A tryptophan on a β-strand, with a tyrosine and several leucines nearby, gives a greasy, aromatic character to one face of the small ribosomal subunit protein bS6 from Actinomycetota. That protein is the target, and the binder is a nanobody. All structures and binding outcomes here come from computation, and none has been measured.

Target sequence: MMIGYEILLMLDPELPDDRQEEIVARVREGIEGSGGSWGAHDVWGRRRLAYEIDHKAEGVYHLLTFDAEPEALAEVSRVLKITDGVMRHLAVKRTEATGPARPLETRVEHRQDSEDQATPVG

Starting nanobody: EVQLVESGGGLVQPGGSLRLSCAASDYLSNFIVMGWYRQAPGKGREFVAAIFIFGNIDYADSVKGRFTISRDNSKNTVYLQMNSLRAEDTAVYYCAARKLGSGGRDYWGQGTQVTVSS

Co-folded model of the target and the binder:
Amino acid sequence: MMIGYEILLMLDPELPDDRQEEIVARVREGIEGSGGSWGAHDVWGRRRLAYEIDHKAEGVYHLLTFDAEPEALAEVSRVLKITDGVMRHLAVKRTEATGPARPLETRVEHRQDSEDQATPVG
Amino acid sequence: EVQLVESGGGLVQPGGSLRLSCAASDYLSNFIVMGWYRQAPGKGREFVAAIFIFGNIDYADSVKGRFTISRDNSKNTVYLQMNSLRAEDTAVYYCAARKLGSGGRDYWGQGTQVTVSS
Repeated sequence: MMIGYEILLMLDPELPDDRQEEIVARVREGIEGSGGSWGAHDVWGRRRLAYEIDHKAEGVYHLLTFDAEPEALAEVSRVLKITDGVMRHLAVKRTEATGPARPLETRVEHRQDSEDQATPVG
Repeated sequence: EVQLVESGGGLVQPGGSLRLSCAASDYLSNFIVMGWYRQAPGKGREFVAAIFIFGNIDYADSVKGRFTISRDNSKNTVYLQMNSLRAEDTAVYYCAARKLGSGGRDYWGQGTQVTVSS
């Protein structure tokens, strides 16, 4: 039984980009290898709190959206808990939004097909 | 349904300051990220600043050092303190948020006008 989930990862801001991608790729492999389907991956950059600008950044955020069985989510969560560089993670069930696109935070990974701006009349 | 209401816009001279507020109709802890975007006439909407659920903050390069985003969880409100304002900061400023577990749904306020003019 497939359920829509989101995992919010907070990764160590000192991790190189390729290490961050490796962590995400392992999550994707775990989801797809268990029969789930990968959805989206959004990233928000490495920024510091205002009054602690010279202090270490709090982390880099990755939002992972996918459909999976609960057991696959549990296994991915367990692996994340012991993965170096993962400072925090939070898994939640996705409350289905009916609207597909969200220009504000959409990364280019979404299929960028102009088809969605389709012919008007229908 | 989440509502975001901006306030604090107005007319100000170059070098002046304004503080924008965005009141949310939900607890701030339900949002992965909240922030500010702006749109000047004839231009696309541009990112200004964001604050994340665990406290990380991100700024557009054009506003770093001049703008400060903050929040008050007890008032469900996010603020944008804008100092050293310039003519190019003139825009409608929008509060935006992404709710945790929403499948990517973003919420937007109706905007507040900021005009920097000498």

Residues are numbered sequentially along each chain, with no antibody numbering scheme. In the starting model, the binder's CDR1 and CDR2 loops rest against target W44 and Y61, while CDR3 reaches target E6 and T95. Every replacement is made in the binder and judged against the current lead, initially the starting nanobody.

## Position 55

What happens with G55->N in CDR2?

It is predicted to be tolerated. The glycine only grazes target E58 and Y61, and the asparagine finds no steady partner. The binder shifts, and its R98 leaves target R102. With no net gain, the starting design remains the current lead.

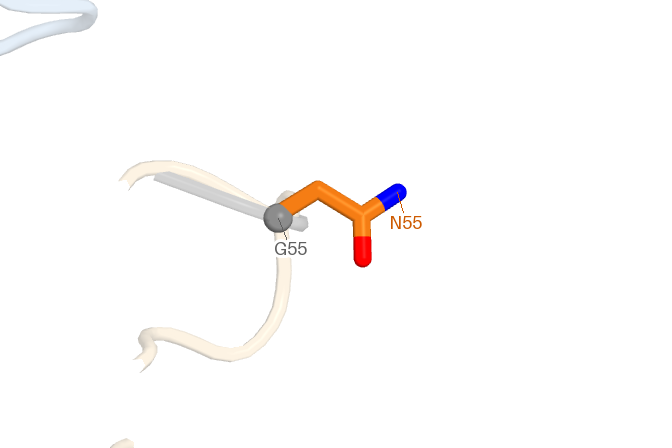
G55->N with the old binder overlaid on the new pose, old residue gray and new orange; target residues, blue in these close-ups, are too distant to appear. In every panel, a dashed line is a polar contact in that particular model; the text counts only contacts that most of the models share.

## Position 56

How does N56->G in CDR2 fare?

The modelled interaction gets weaker. The asparagine lies against target E58 and Y61, and glycine has no side chain to fill that space. Lost packing is a plausible cause, though the variant has no reliable pose in which to check it.

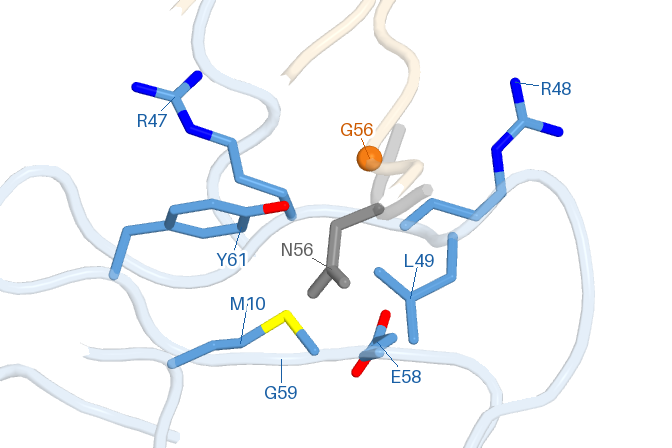
N56->G, with target residues including E58, G59 and Y61.

## Position 98

What does R98->M do in CDR3?

The modelled interaction stays about the same. The arginine sits against target R102, bringing two positive charges together, whereas methionine packs against target W44. As the binder moves, its Y37 loses packing with target L104, which may offset any benefit. The variant is set aside.

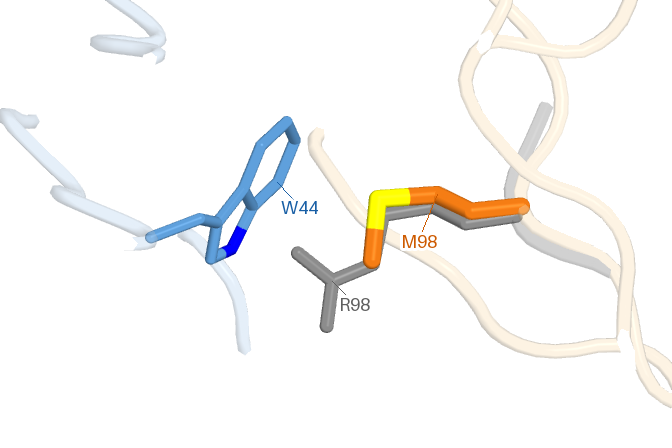
R98->M beside target W44, with the old binder overlaid on the new pose.

## Position 58

What follows from D58->L in CDR2?

This replacement is predicted to be tolerated, and is not kept. A salt bridge to target R47 gives way to nonpolar contact with target A50. In the shifted pose, binder Y37 and R98 lose their packing on target L104 and R102, and binder G101 loses a hydrogen bond to target T95. Together these contacts appear expendable.

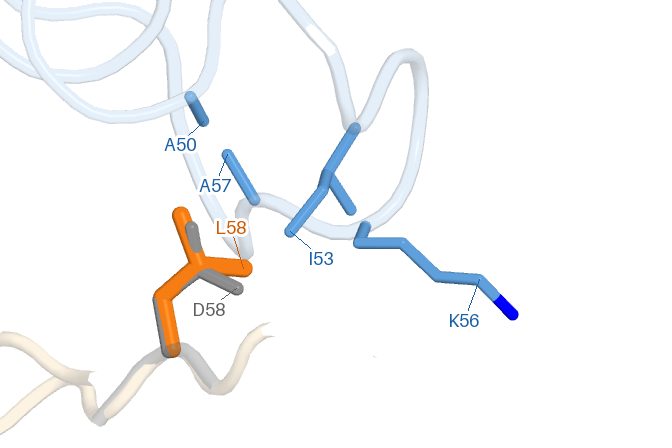
D58->L near target A50, I53, K56 and A57, with the old binder overlaid on the new pose.

## Position 57

How does the complex respond to I57->D in CDR2?

Predicted binding hardly changes, so the current lead stands. The isoleucine's main chain hydrogen-bonds to that of target R48, while the aspartate holds no lasting contact. The pose shifts, again costing binder Y37 and R98 their packing. The link to target R48 seems to contribute little.

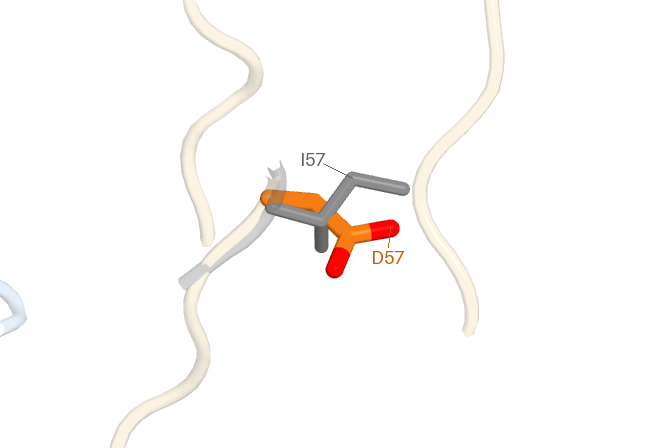
I57->D with the old binder overlaid on the new pose and no target residue near enough to draw.

## Position 52

What is the effect of F52->N in CDR2?

It is predicted to be severely damaging. The phenylalanine packs against both W44 and Y61 of the target, and with asparagine no trustworthy pose emerges. A small polar amide is probably a poor substitute for a broad nonpolar ring among aromatic neighbours.

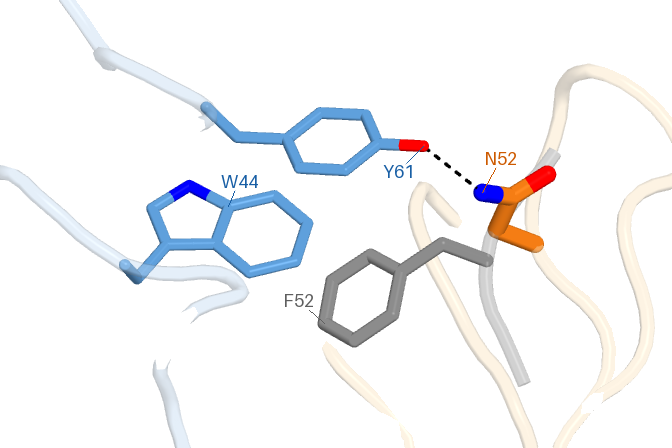
F52->N with target W44 and Y61.

## Position 58 with glutamine

What comes of D58->Q?

The modelled interaction is essentially unchanged, and the variant is not adopted. The neutral glutamine gives up the salt bridge to target R47 and, in a shifted pose, meets target T106 and V108. As with leucine, the negative charge looks unnecessary.

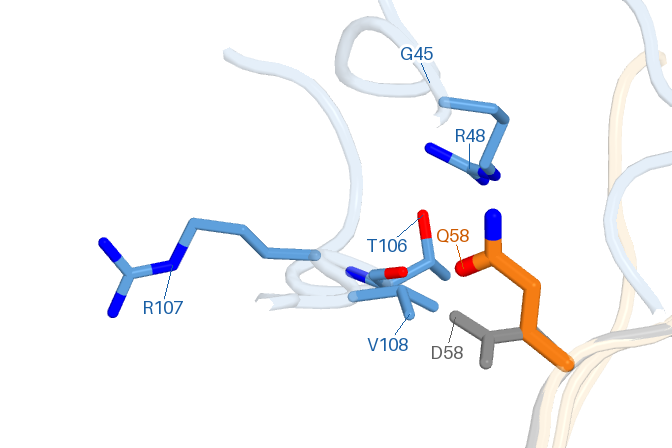
D58->Q near target T106, R107 and V108, with the old binder overlaid on the new pose.

## Position 52 with valine

Where does F52->V lead?

The modelled interaction gets weaker, though the drop is smaller than with asparagine. The ring that touches target W44 and Y61 is gone, and the pose is again uncertain. Valine keeps the nonpolar character but not the reach, suggesting that both size and hydrophobicity count here.

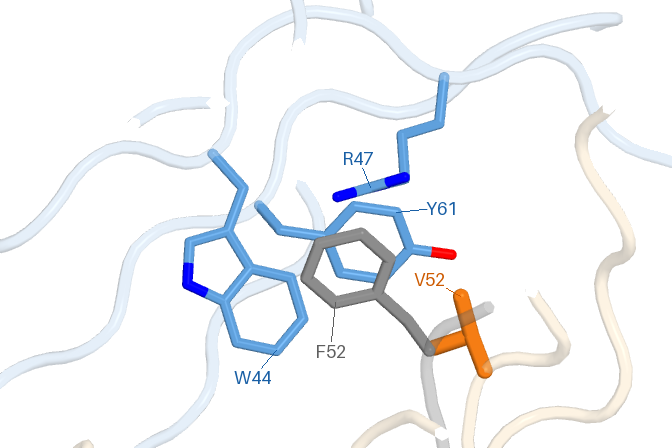
F52->V with target W44, R47 and Y61.

## Position 56 with leucine

How does N56->L turn out?

It is predicted to be damaging, and yields no dependable pose. Leucine is close to asparagine in size, so bulk alone evidently does not reproduce the fit against target E58 and Y61. Taken with the glycine result, this suggests that the polar amide matters.

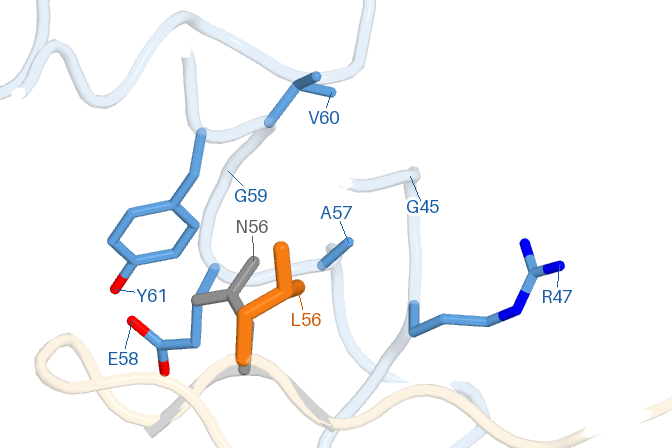
N56->L laid onto the earlier pose, with target residues including E58, G59 and Y61.

## Position 54

What does F54->W bring to CDR2?

The modelled interaction gets stronger. The phenylalanine touches target M10, Y61 and R88, and its backbone hydrogen-bonds to Y61. Tryptophan keeps all of this and also reaches target L8, H89 and L90, so its larger ring probably covers this partly hydrophobic patch more fully.

The binder settles differently, losing the packing of its R98 on target R102 and its L100 on target V92, along with one hydrogen bond from its G101 to target T95. Even so, this variant becomes the current lead.

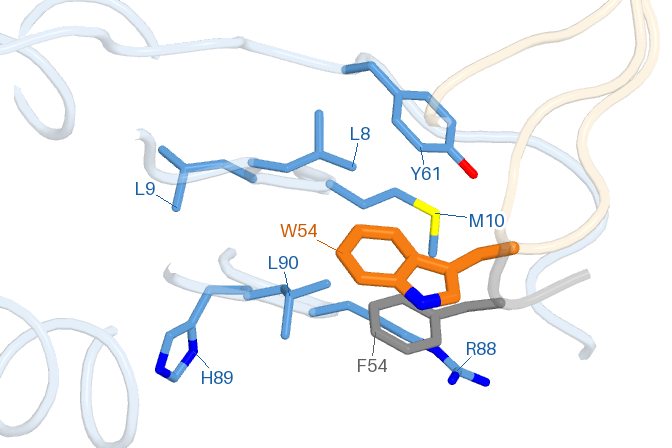
F54->W with target L8, L9, M10, Y61, R88, H89 and L90.

## Position 101

What happens when G101->F is made in CDR3?

The modelled interaction gets much weaker, and no pose can be assigned with confidence. The glycine's backbone hydrogen-bonds to target E6 and to the main chain of target T95. A bulky ring may prevent that close approach, or the loop may need a shape that glycine adopts more easily.

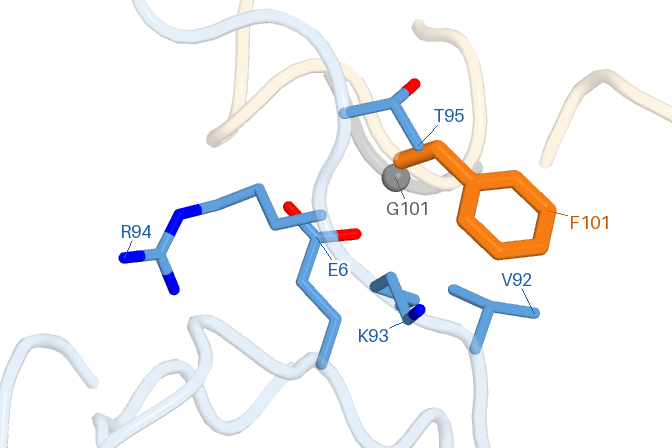
G101->F laid onto the earlier pose, with target E6, V92, K93, R94 and T95.

## Position 58 with histidine

What is the result of D58->H?

It is predicted to be tolerated, without displacing the current lead. In that lead, the aspartate already lacks a steady partner. Histidine touches target I53, but the pose moves and binder N56 loses a hydrogen bond to the backbone of target G59. Three quite different replacements here have now made little difference.

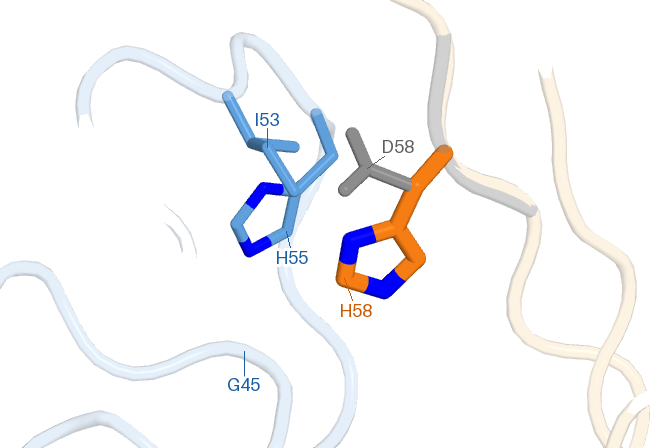
D58->H near target G45, I53 and H55, with the old binder overlaid on the new pose.

## Position 106

How does D106->L in CDR3 affect the design?

It is predicted to be advantageous, and is carried forward alongside W54. The aspartate lies against target R102 and P103 and hydrogen-bonds to the backbone of target L104, whereas leucine makes no persistent contact. In the adjusted pose, binder I32 packs on target W44 and the backbone of binder S102 bonds to target E6. The benefit may therefore be indirect, with the binder seating better on the strands once this tether is released.

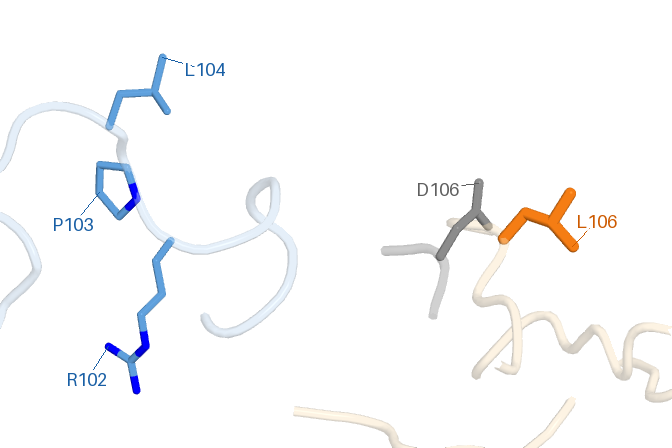
D106->L with target R102, P103 and L104.

## Position 102

What about S102->T in the binder's CDR3?

The modelled interaction gets stronger, making this variant the current lead. The serine's backbone hydrogen-bonds to target E6, while threonine only brushes target E6 and T95 after a shift in pose. These contacts do not account for the gain. The branched side chain might steady the loop, but that is conjecture.

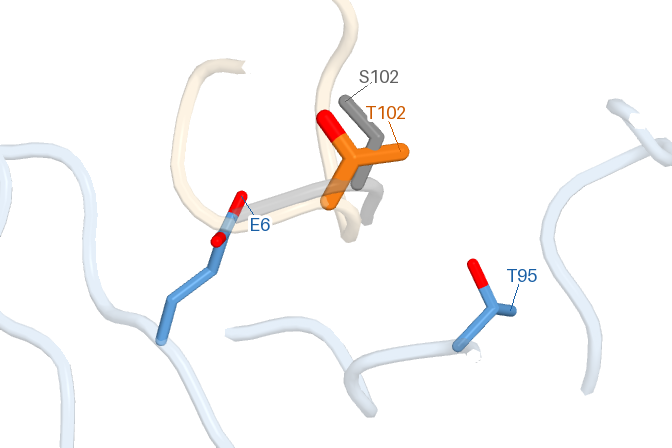
S102->T near target E6 and T95, with the old binder overlaid on the new pose.

## Position 98 with aspartate

What does R98->D do to the current lead?

The replacement is predicted to be strongly damaging. By now the arginine packs against target W44. Aspartate scarcely reaches either W44 or target R102, and the binder takes a different pose. Since methionine is tolerated in the starting design, a long side chain able to lie on the tryptophan may matter more than positive charge.

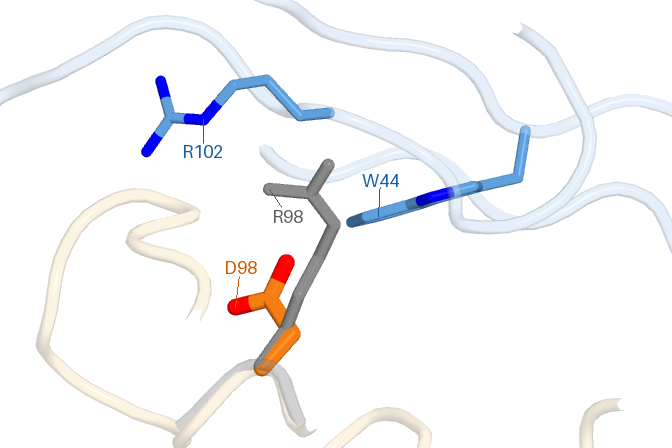
R98->D with target W44 and R102, the old binder overlaid on the new pose.

## Position 33

How does V33->N in CDR1 play out?

The modelled interaction holds roughly level, and the variant is not kept. Valine makes only glancing contact with T119 and V121 in the target's tail, and asparagine makes none that lasts. The pose shifts and binder I32 comes off target W44, at no evident net cost.

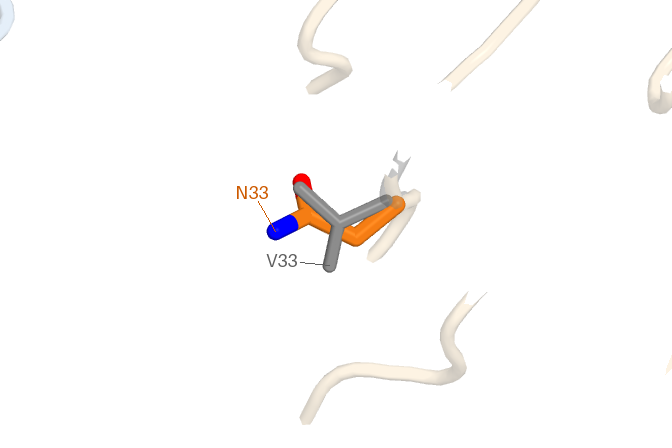
V33->N with the old binder overlaid on the new pose and no target residue close enough to show.

## Position 33 with leucine

And what does V33->L do?

It too is predicted to be tolerated, leaving the current lead in place. Despite its extra length, leucine turns valine's faint contact with target T119 and V121 into no steady contact at all, and the pose shifts. The position appears peripheral, whether polar or nonpolar.

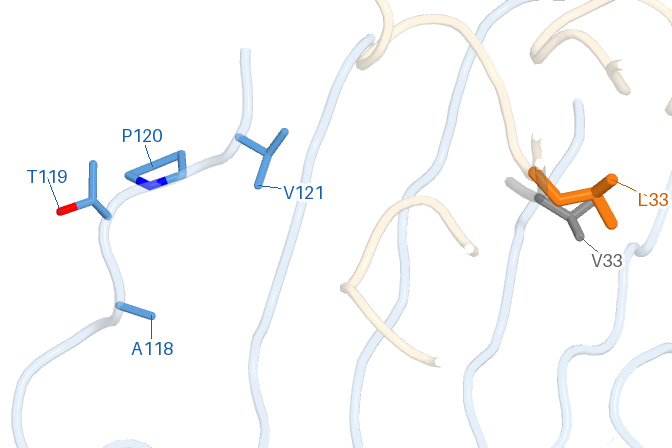
V33->L with target A118, T119, P120 and V121.

## Position 103

What is the outcome of G103->Y in CDR3?

The modelled interaction gets weaker. Tyrosine retains the glycine's backbone hydrogen bond to target E6, packs against target T65 and R94, and hydrogen-bonds to R94. In the shifted pose, binder T102 also bonds to target E6, but binder L100 leaves target L90. That lost hydrophobic contact, or strain in the loop, may outweigh the additions, although the contacts alone do not settle it.

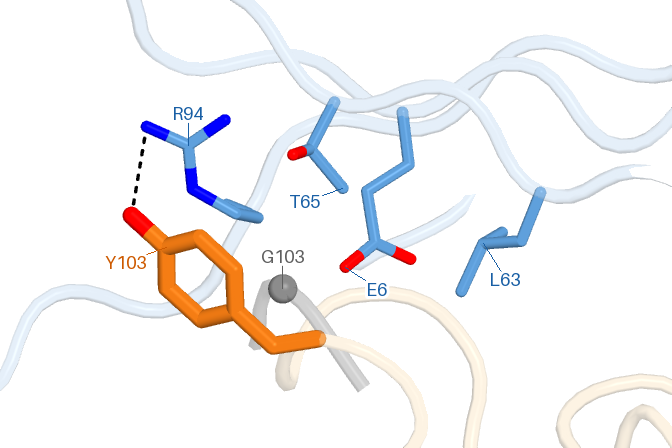
G103->Y with target E6, L63, T65 and R94.

## The resulting nanobody

The best design overall carries F54->W + D106->L + S102->T. Its predicted binding is far stronger than that of the start, and its interface is modelled with confidence.

Final sequence: EVQLVESGGGLVQPGGSLRLSCAASDYLSNFIVMGWYRQAPGKGREFVAAIFIWGNIDYADSVKGRFTISRDNSKNTVYLQMNSLRAEDTAVYYCAARKLGTGGRLYWGQGTQVTVSS

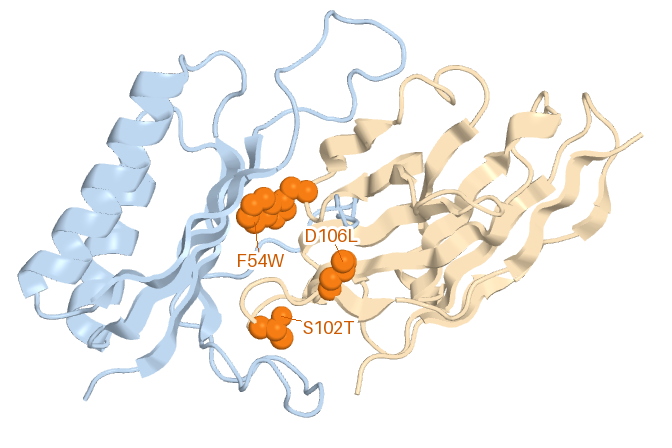
The whole final complex, with the target pale blue, the binder pale orange and the side chains that differ from the start as orange spheres.

## What this target wants

The predictions favor a binder that covers the aromatic and hydrophobic face of the target's strands. Binder position 52 is best served by phenylalanine against target W44 and Y61, and position 54 by tryptophan spanning target L8, M10, Y61 and R88 to L90. Binder I32 and L100 extend this nonpolar contact over target L8, L63 and L90, though neither was varied. Position 98 appears to need a long side chain, such as arginine or methionine, that can rest on target W44.

Polar contacts complete the modelled interface. Binder N56 hydrogen-bonds to target Y61 and the backbone of G59. Binder glycines 101 and 103 present their backbones to target E6, with G101 also holding target T95. The models prefer threonine at binder position 102 and leucine at 106, although neither makes a firm contact.

The changes to avoid, by these predictions, are smaller or polar residues at binder position 52, glycine or leucine at 56, aspartate at 98, and aromatic rings at 101 or 103. The replacements tried at 33, 55, 57 and 58 make little difference, and neither the salt bridge to target R47 nor contact with target R102 to L104 appears worth protecting.